Reshaping a minibinder for Yop proteins translocation protein K

The target is Yop proteins translocation protein K from Yersinia enterocolitica: MMENYITSFQLRFCPAAYLHLEQLPSLWRSILPYLPQWRDSAHLNAALLDEFSLDTDYEEPHGLGALPLQPQSQLELLLCRLGLVLHGEAIRRCVLASPLQQLLTLVNQETLRQIIVQHELLIGPWPTNWQRPLPTEIESRTMIQSGLAFWLAAMEPQPQAWCKRLSLRLPLATPSEPWLVAESQRPLAQTLCHKLVKQVMPTCSHLFK

The starting design is an 87-residue minibinder: GVEELEREIEEAIEEFKRNAEDYGDFKPETTEEYREIYMRIKEEFDEFKRRGMTPEEVRLFRKLVRVHRRDVRDFFERVRDEVRRNQ

The predicted pose of the binder on its target:
């Protein structure tokens, strides 16, 4: 199935076009999916901008700021993959069947092997505070939130209006603890993000430049 | 409140029925889709009313009703304009 990119105009003014269903108020979620073209409604866009307090007067970031414009499946896959590599030391040490089975619900066996084998080659020595222990429950939405938090830390600080929009594209989940990426470390963090873009979206990596 | 919202929903549905009677046959699939949405809105409203609605639920429901009503009005306005141009 061909995936739909989000334009900068849609991101700014048309939250109905890209908003994850889980982000809707529960009352609206029970009704709106029965509208086959609800994502095209101008009046719904206005209502969503108001409901989520989405300021439309913001500077759109370049480079890594292309993330919220990506097709839904690629956006989620990229952030999930980033979350996984940020747990890569824990994954490499994992010998228990239950965590391994949970990881295999998120990625196939070849991808998991790739994460393990390539861990030391992605960015060289990992800063100690960039690796975290595996959570008790290993879920896609948890890894996506970890990836999101790191992606934002790799960028220069961005307007809340833009960050909210990116978050609204994703499954509803508890936000990850922030990553501490010092200003001097930001180029390395950006290198990691770009390498993952190349792995996940090799034909589209130019969109992040 | 709840009673005012109920009247607003009923008025929106009656407005839809009048427009559908006049113009629905020109775009029958879309008209039926809008009818189904109003039916769903009414069913959900009756369920929430039965359980007791909080002020926040009333606010969210009213907002959705107004969004749909405006979409329906825009649709029938376009149909009416097309009919008049082709006369």
């Amino acid at each position: 199935m061909m995936e739909n990119y989000i334009t900068s105009f849609q991101l700014r003014f048309c939250p109905a076009a890209y908003l994850h269903l889980e982000q809707l108020p529960s009352l609206w979620r029970s009704i709106l999916p029965y509208l086959p073209q609800w994502r095209d409604s101008a009046h719904l866009n206005a209502a969503l901008l108001d409901e989520f307090s989405l300021d439309t007067d913001y500077e759109e970031p370049h480079g890594l700021g292309a993330l919220p414009l990506q097709p839904q499946s690629q956006l989620e896959l990229l952030l999930c993959r980033l979350g996984l590599v940020l747990h890569g030391e824990a994954i490499r040490r994992c010998v228990l069947a239950s965590p391994l089975q949970q990881l295999l619900t998120l990625v196939n066996q070849e991808t998991l092997r790739q994460i393990i084998v390539q861990h030391e080659l992605l960015i060289g020595p990992w800063p100690t505070n960039w690796q975290r222990p595996l959570p008790t429950e290993i879920e896609s939405r948890t890894m996506i939130q970890s990836g999101l938090a790191f992606w934002l830390a790799a960028m220069e600080p961005q307007p809340q209006a833009w960050c909210k929009r990116l978050s609204l594209r994703l499954p509803l989940a508890t936000p990850s603890e922030p990553w501490l990426v010092a200003e001097s470390q930001r180029p390395l963090a950006q290198t990691l993000c770009h390498k993952l873009v190349k792995q996940v979206m090799p034909t589209c990596s130019h969109l992040f430049k | 409140g709840v009673e005012e919202l109920e009247r607003e929903i009923e008025e929106a549905i009656e407005e839809f029925k009048r427009n559908a009677e006049d113009y629905g046959d020109f775009k029958p699939e879309t008209t039926e889709e809008y009818r189904e949405i109003y039916m769903r809105i009414k069913e959900e409203f009756d369920e929430f009313k039965r359980r007791g609605m909080t002020p926040e639920e009333v606010r969210l429901f009213r907002k959705l009703v107004r969004v749909h009503r405006r979409d329906v009005r825009d649709f029938f306005e376009r149909v009416r304009d097309e009919v008049r141009r082709n006369q």

The site centers on a hydrophobic stretch of the target made of L27, W28, I31, L32, Y34 and L35. Beside it, the target offers the polar S41 and H43 and an acidic pair, D50 and E51. The binder covers this surface with its second and third helices.

All structures and effects described here come from a model's predictions, not from measurements. Each step modifies the best design so far, called the incumbent, and its changes carry forward only if they improve on it.

Step 1, I37Y+E44L, is predicted to be neutral. Both positions lie on helix 2. I37 touches only target L35, while the larger tyrosine also reaches target I31 and Y34. Leucine at 44 rests against target I31, as the glutamate does. The broader contact brings no evident benefit, and the starting design remains the incumbent.

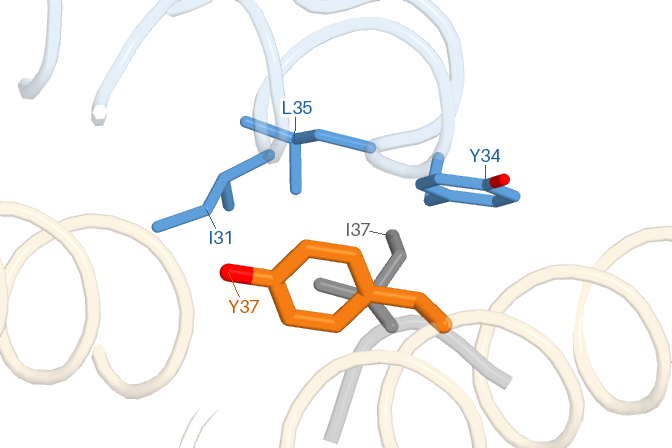
I37Y beside target I31, Y34 and L35, with the old side chain in gray, the new one in orange and target residues in blue. Here and below, any dashes link polar atoms that lie close in one sampled model; the text follows the consensus of the predictions, so the two can differ.

Step 2, E44L+R59N, is predicted to bind far worse. The new leucine meets target I31 and Y34. On helix 3, R59 forms a salt bridge with target E51, whereas asparagine finds no lasting partner. Since E44L is tolerated in step 1, suspicion falls on R59N, which gives up both charge and reach.

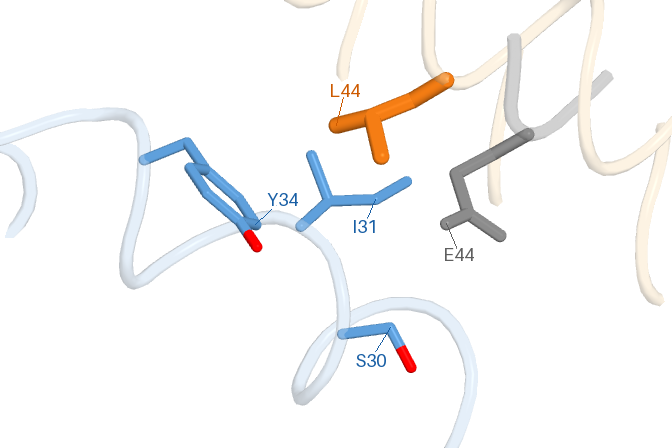
E44L with target S30, I31 and Y34.

In step 3, F48R+L64V ranks worse. L64 on helix 3 nestles among target W28, I31 and L32, and the shorter valine no longer reaches L32. Arginine at 48 on helix 2 keeps the phenylalanine's contact with target L27, but puts a charge beside a nonpolar side chain. Either change could be responsible.

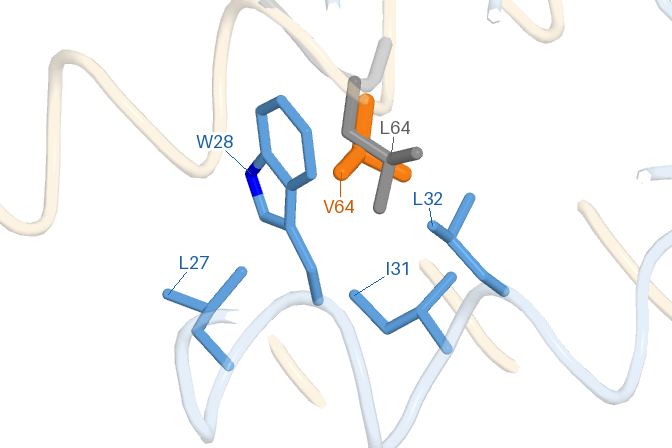
L64V among target L27, W28, I31 and L32.

Step 4 brings K63T+R70L, which ranks about the same as the incumbent. K63 lies along target W28 and A47 and forms salt bridges with D50 and E51. Threonine keeps only the W28 contact. Farther along helix 3, leucine takes the place of R70 against target H43. The lysine's salt bridges look dispensable here, unless the leucine makes up for their loss.

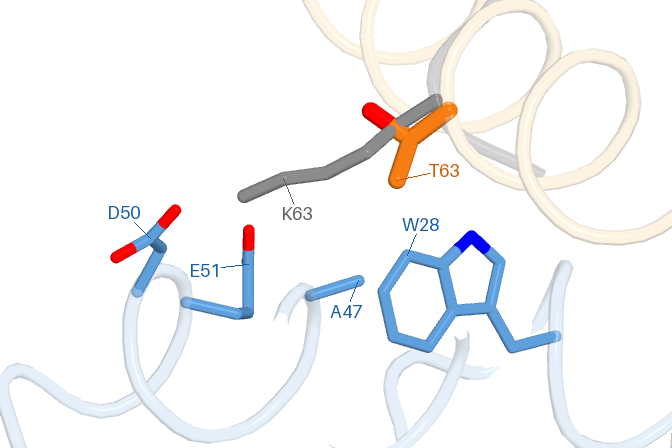
K63T with target W28, A47, D50 and E51.

With R59D+V67F, step 5 is expected to give a far weaker binder. The variant cannot be placed reliably on the target, so only the old contacts offer clues. Aspartate would put a negative charge near target E51, the former partner of R59. Phenylalanine may also be too bulky for the spot where V67 meets target H43 and L44.

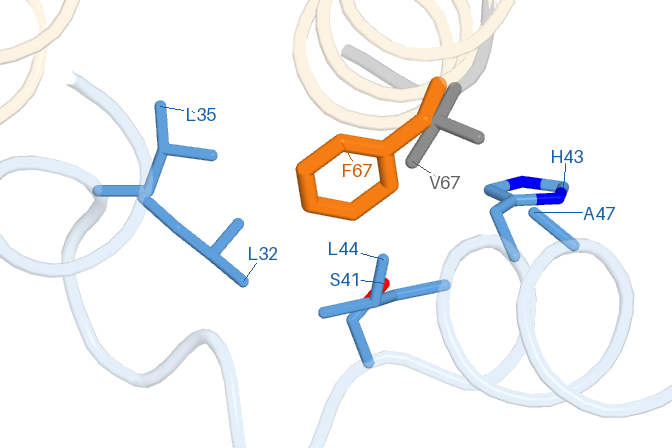
V67F with target L32, L35, S41, H43, L44 and A47.

Step 6, K63S+L64I, ranks far worse, again without a dependable binding geometry. Serine would be unlikely to keep the lysine's links to target W28, D50 and E51, while isoleucine reshapes the neighbor that also touches W28. Disturbing both may be too much, although the tolerance of threonine at 63 in step 4 makes so large a drop hard to explain.

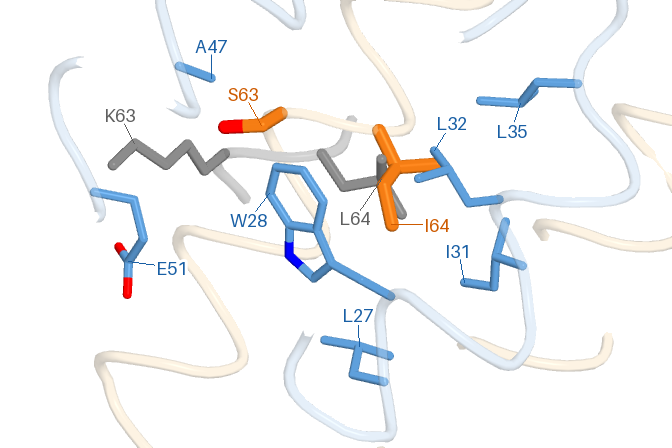
K63S+L64I with target L27, W28, I31, L32, L35, A47 and E51.

In step 7, E44L+R70T is expected to make little difference. Leucine at 44 adds target Y34 to its I31 contact, and threonine at 70 stays against target H43. Elsewhere, binder I41 replaces I37 against target L35, and binder F48 slips off target L27. With leucine and threonine both accepted, position 70 seems not to need a positive charge.

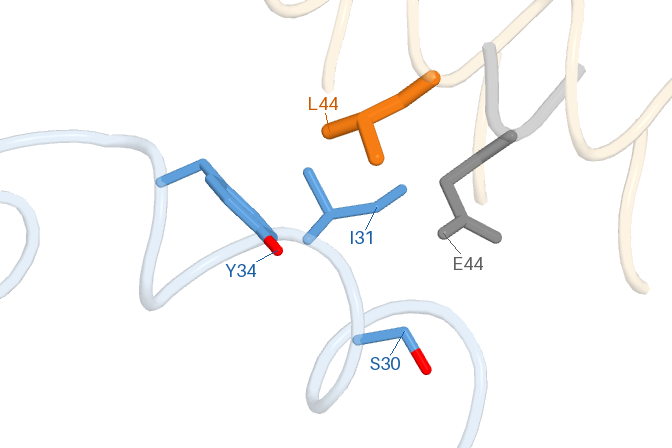
E44L next to target S30, I31 and Y34.

Step 8, E44D+D71T, is predicted to be deleterious. Aspartate at 44 still touches target I31. On helix 3, D71 makes a hydrogen bond to target S41, but threonine only grazes S41 and H43. A carboxylate is a good acceptor for a serine hydroxyl, so the lost bond is a plausible cause, though the change at 44 may contribute.

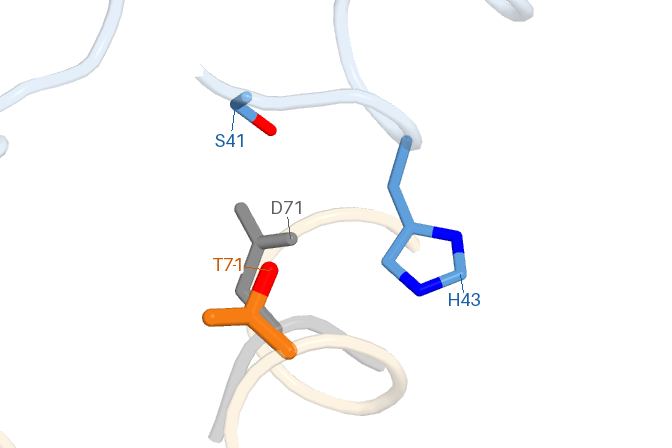
D71T with target S41 and H43.

The pair in step 9, L64F+R70N, is expected to hurt. Phenylalanine touches the same target residues as L64, namely W28, I31 and L32, and asparagine keeps the arginine's contact with target H43. The contacts do not explain the decline, though a rigid ring may fit this spot less comfortably than leucine. The starting design is still the incumbent.

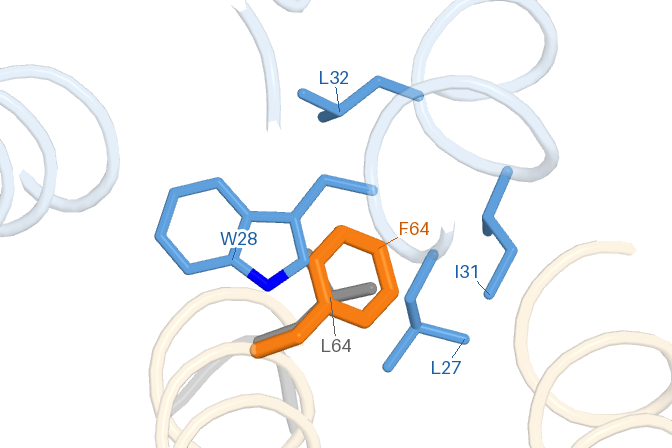
L64F among target L27, W28, I31 and L32.

Step 10, E44K+L64I, is predicted to bind slightly better and becomes the incumbent. Lysine reverses the charge at 44 while still touching target I31. Isoleucine keeps leucine's size and its target partners W28, I31 and L32, and binder K63 loses contact with target A47. Nothing here clearly accounts for the gain. It does show that isoleucine at 64, part of the large drop in step 6, is acceptable in different company.

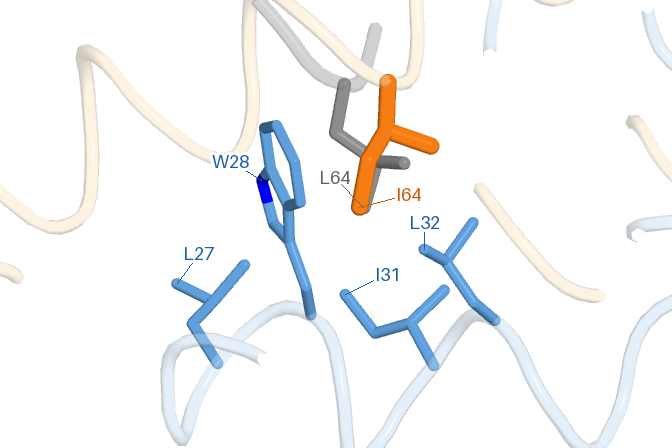
L64I among target L27, W28, I31 and L32.

In step 11, K44H+K63W is expected to be a much weaker binder, and its position on the target is uncertain. In the incumbent, K44 touches target I31, while K63 lies on target W28 and pairs with D50 and E51. Tryptophan cannot form those salt bridges, but neither can the threonine of step 4. Its bulk is therefore the likelier problem, with a role for the histidine also possible.

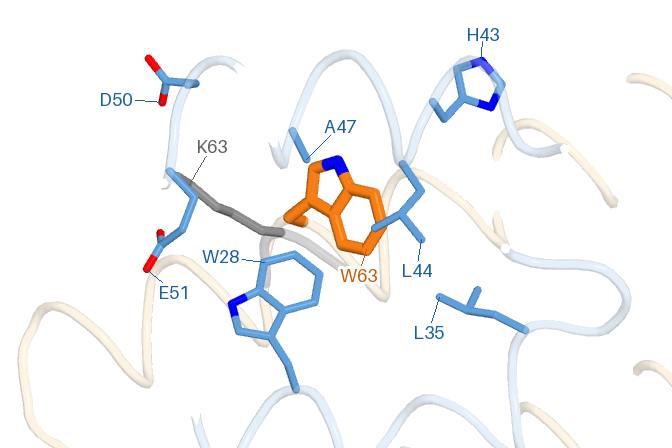
K63W with target W28, L35, H43, L44, A47, D50 and E51.

Step 12, I37G+I41V, is predicted to be beneficial, and both changes carry forward. In the incumbent, I37 presses on target L35 and P36, whereas glycine only brushes L35. I41 has no consistent contact, and valine lightly touches target I31 and L35. The larger gains appear nearby: binder Y34 meets target P36, binder H68 meets target L35, and binder R40 donates a hydrogen bond to the backbone of target S30. Trimming helix 2 may let the surrounding residues settle closer.

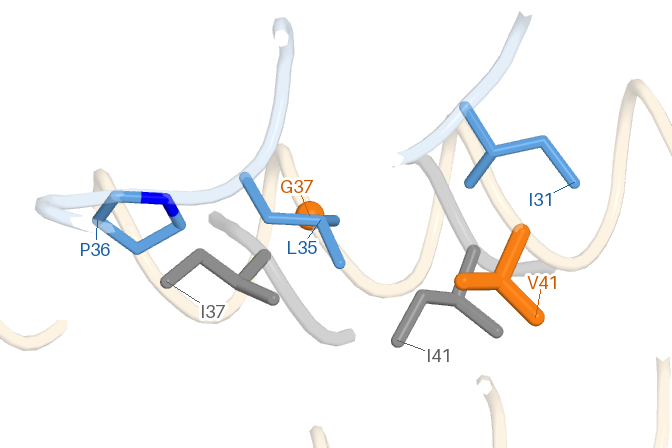
I37G+I41V with target I31, L35 and P36.

Step 13 tries I64W+H68V, which is predicted to bind worse. Tryptophan keeps target I31 and L32 and reaches target L35 and L44, but gives up the isoleucine's contact with W28. H68 lies against target L35 and P36, while valine scarcely reaches L35. Binder F61 also loses target I31. Together with step 9, this suggests that aromatic bulk fits poorly at 64, although neither step tests it alone.

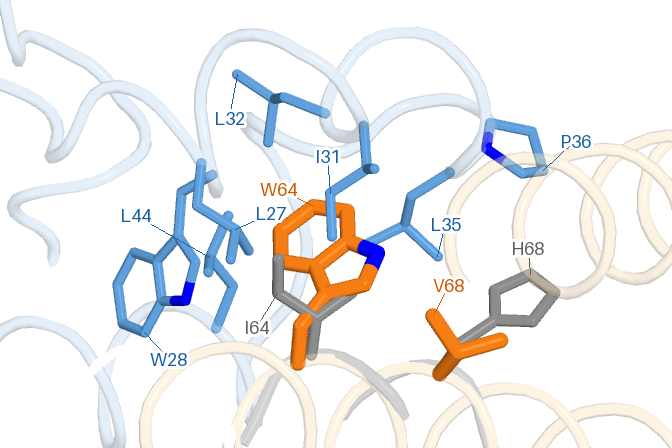
I64W+H68V with target L27, W28, I31, L32, L35, P36 and L44.

In step 14, F48M+R59Y ranks level with the incumbent and is not kept. Methionine preserves the phenylalanine's nonpolar contact with target L27. Tyrosine loses the arginine's salt bridge and only skims target D50 and E51. That bridge is thus not essential in this design. The drops with asparagine and aspartate at 59 may owe something to their short side chains, or to the different designs they sit in.

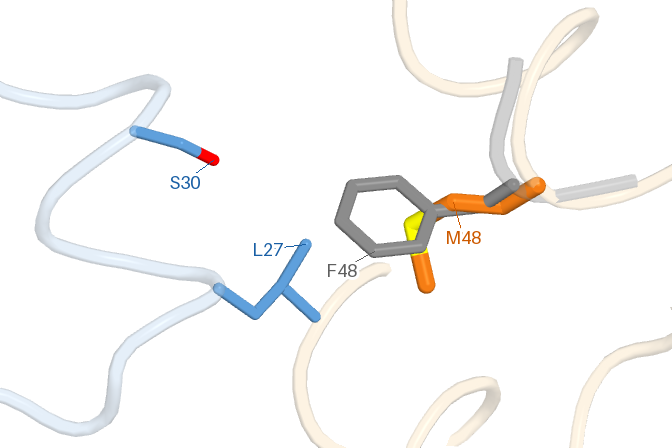
F48M beside target L27 and S30.

Step 15, D22K+K44R, is predicted to be neutral. Position 22 is on helix 1, and neither residue there keeps in touch with the target. Arginine at 44 is long and positive like lysine and meets the same target I31. The hydrogen bond from binder R40 to target S30 disappears at no apparent cost.

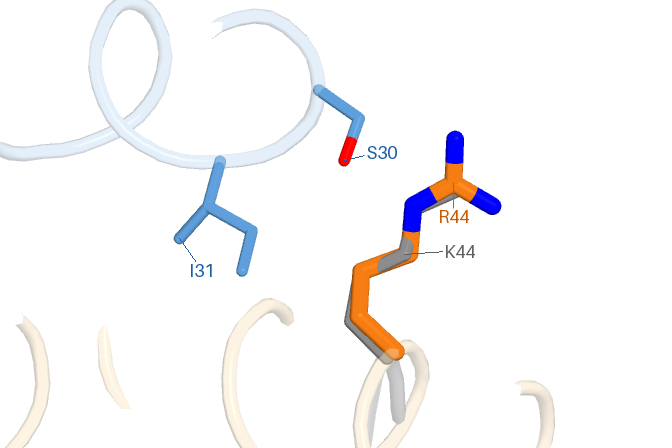
K44R beside target S30 and I31.

With L60I+F61V, step 16 ranks slightly worse. L60 on helix 3 touches target P25 and W28 and has a backbone hydrogen bond to W28. Isoleucine shifts to target L27 and W28 and lacks that bond. F61 spans target L27 and I31, but valine reaches only L27. Binder I64 and H68 also lose target L32 and L35, respectively, so the pair may loosen packing along the helix.

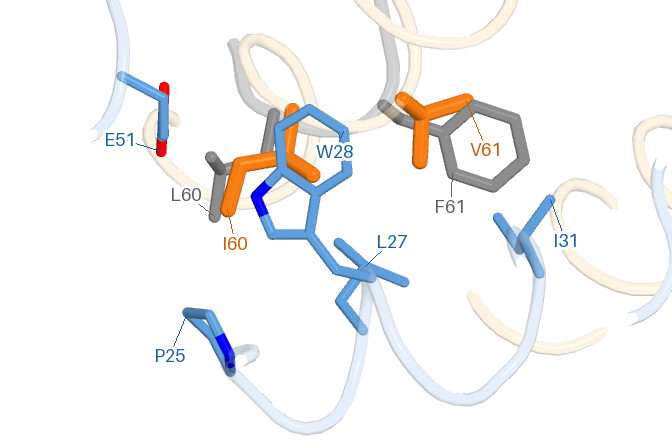
L60I+F61V with target P25, L27, W28, I31 and E51.

Step 17, R40V+H68I, is expected to help slightly and becomes the incumbent. Valine keeps the arginine's contacts with target I31 and Y34 without its hydrogen bond to S30. Isoleucine at 68 holds on to target L35 but not P36, which binder T30 now touches. Binder V41 settles on target I31 as K44 and I64 leave it, and binder K63 gains a hydrogen bond to the backbone of target A47. Both changes set nonpolar side chains against a largely nonpolar surface, which may explain the small gain.

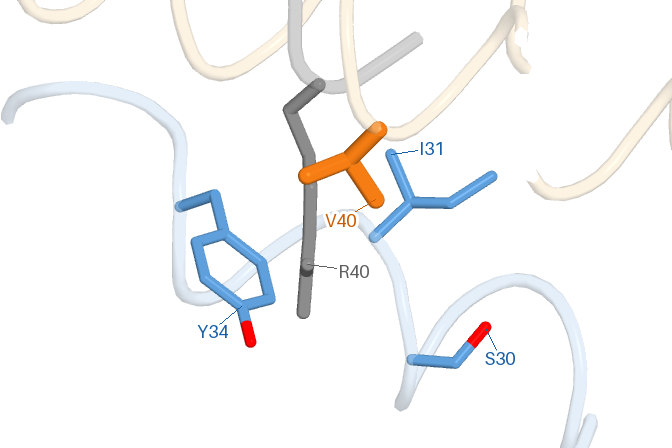
R40V with target S30, I31 and Y34.

In step 18, F26Q+D71N is predicted to bind slightly worse. Neither residue at 26, on helix 1, makes lasting contact with the target, and asparagine at 71 retains the hydrogen bond to target S41. Elsewhere, binder T30 loses target P36, and binder V40 and V41 lose target I31 as K44 returns to it. The cause could be an indirect shift of helix 2 or the missing charge at 71.

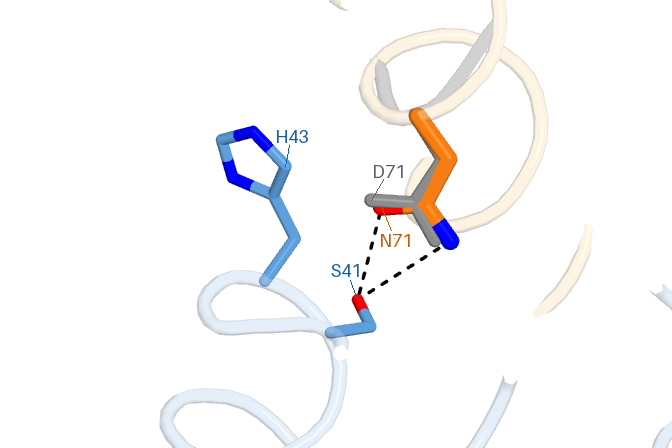
D71N with target S41 and H43.

The best design overall is the incumbent from step 17, which carries I37G+R40V+I41V+E44K+L64I+H68I and is predicted to bind far better than the start: GVEELEREIEEAIEEFKRNAEDYGDFKPETTEEYREGYMVVKEKFDEFKRRGMTPEEVRLFRKIVRVIRRDVRDFFERVRDEVRRNQ

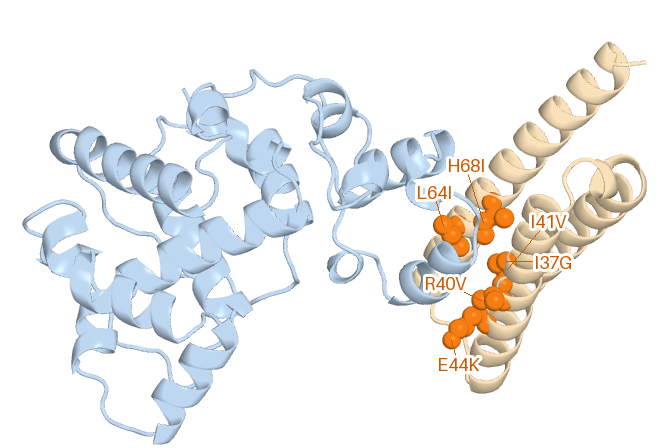
The final complex, with the target in pale blue, the binder in pale orange and side chains that differ from the start as orange spheres.

The predictions favor a binder that covers the target's hydrophobic stretch with moderately sized nonpolar side chains, though paired changes make each preference an inference. Helix 3 supplies the core, with L60 on target P25 and W28, F61 on target L27, I64 on target W28 and L32, V67 on target H43 and L44, and I68 on target L35. Position 64 fares best with isoleucine or leucine, and variants with valine or an aromatic ring there rank worse. On helix 2, the favored pattern is glycine at 37, valines at 40 and 41 against target I31, and phenylalanine or methionine at 48 against target L27.

Around that core, the predictions favor keeping binder D71 bonded to target S41, a large residue such as arginine at 59 near target E51, and lysine at 63 beside the acidic pair, although threonine is tolerated there. Binder positions 44 and 70 accept several kinds of side chain. The choices to avoid are those found in the variants predicted to be weakest: asparagine or aspartate at 59, serine or tryptophan at 63, and phenylalanine at 67.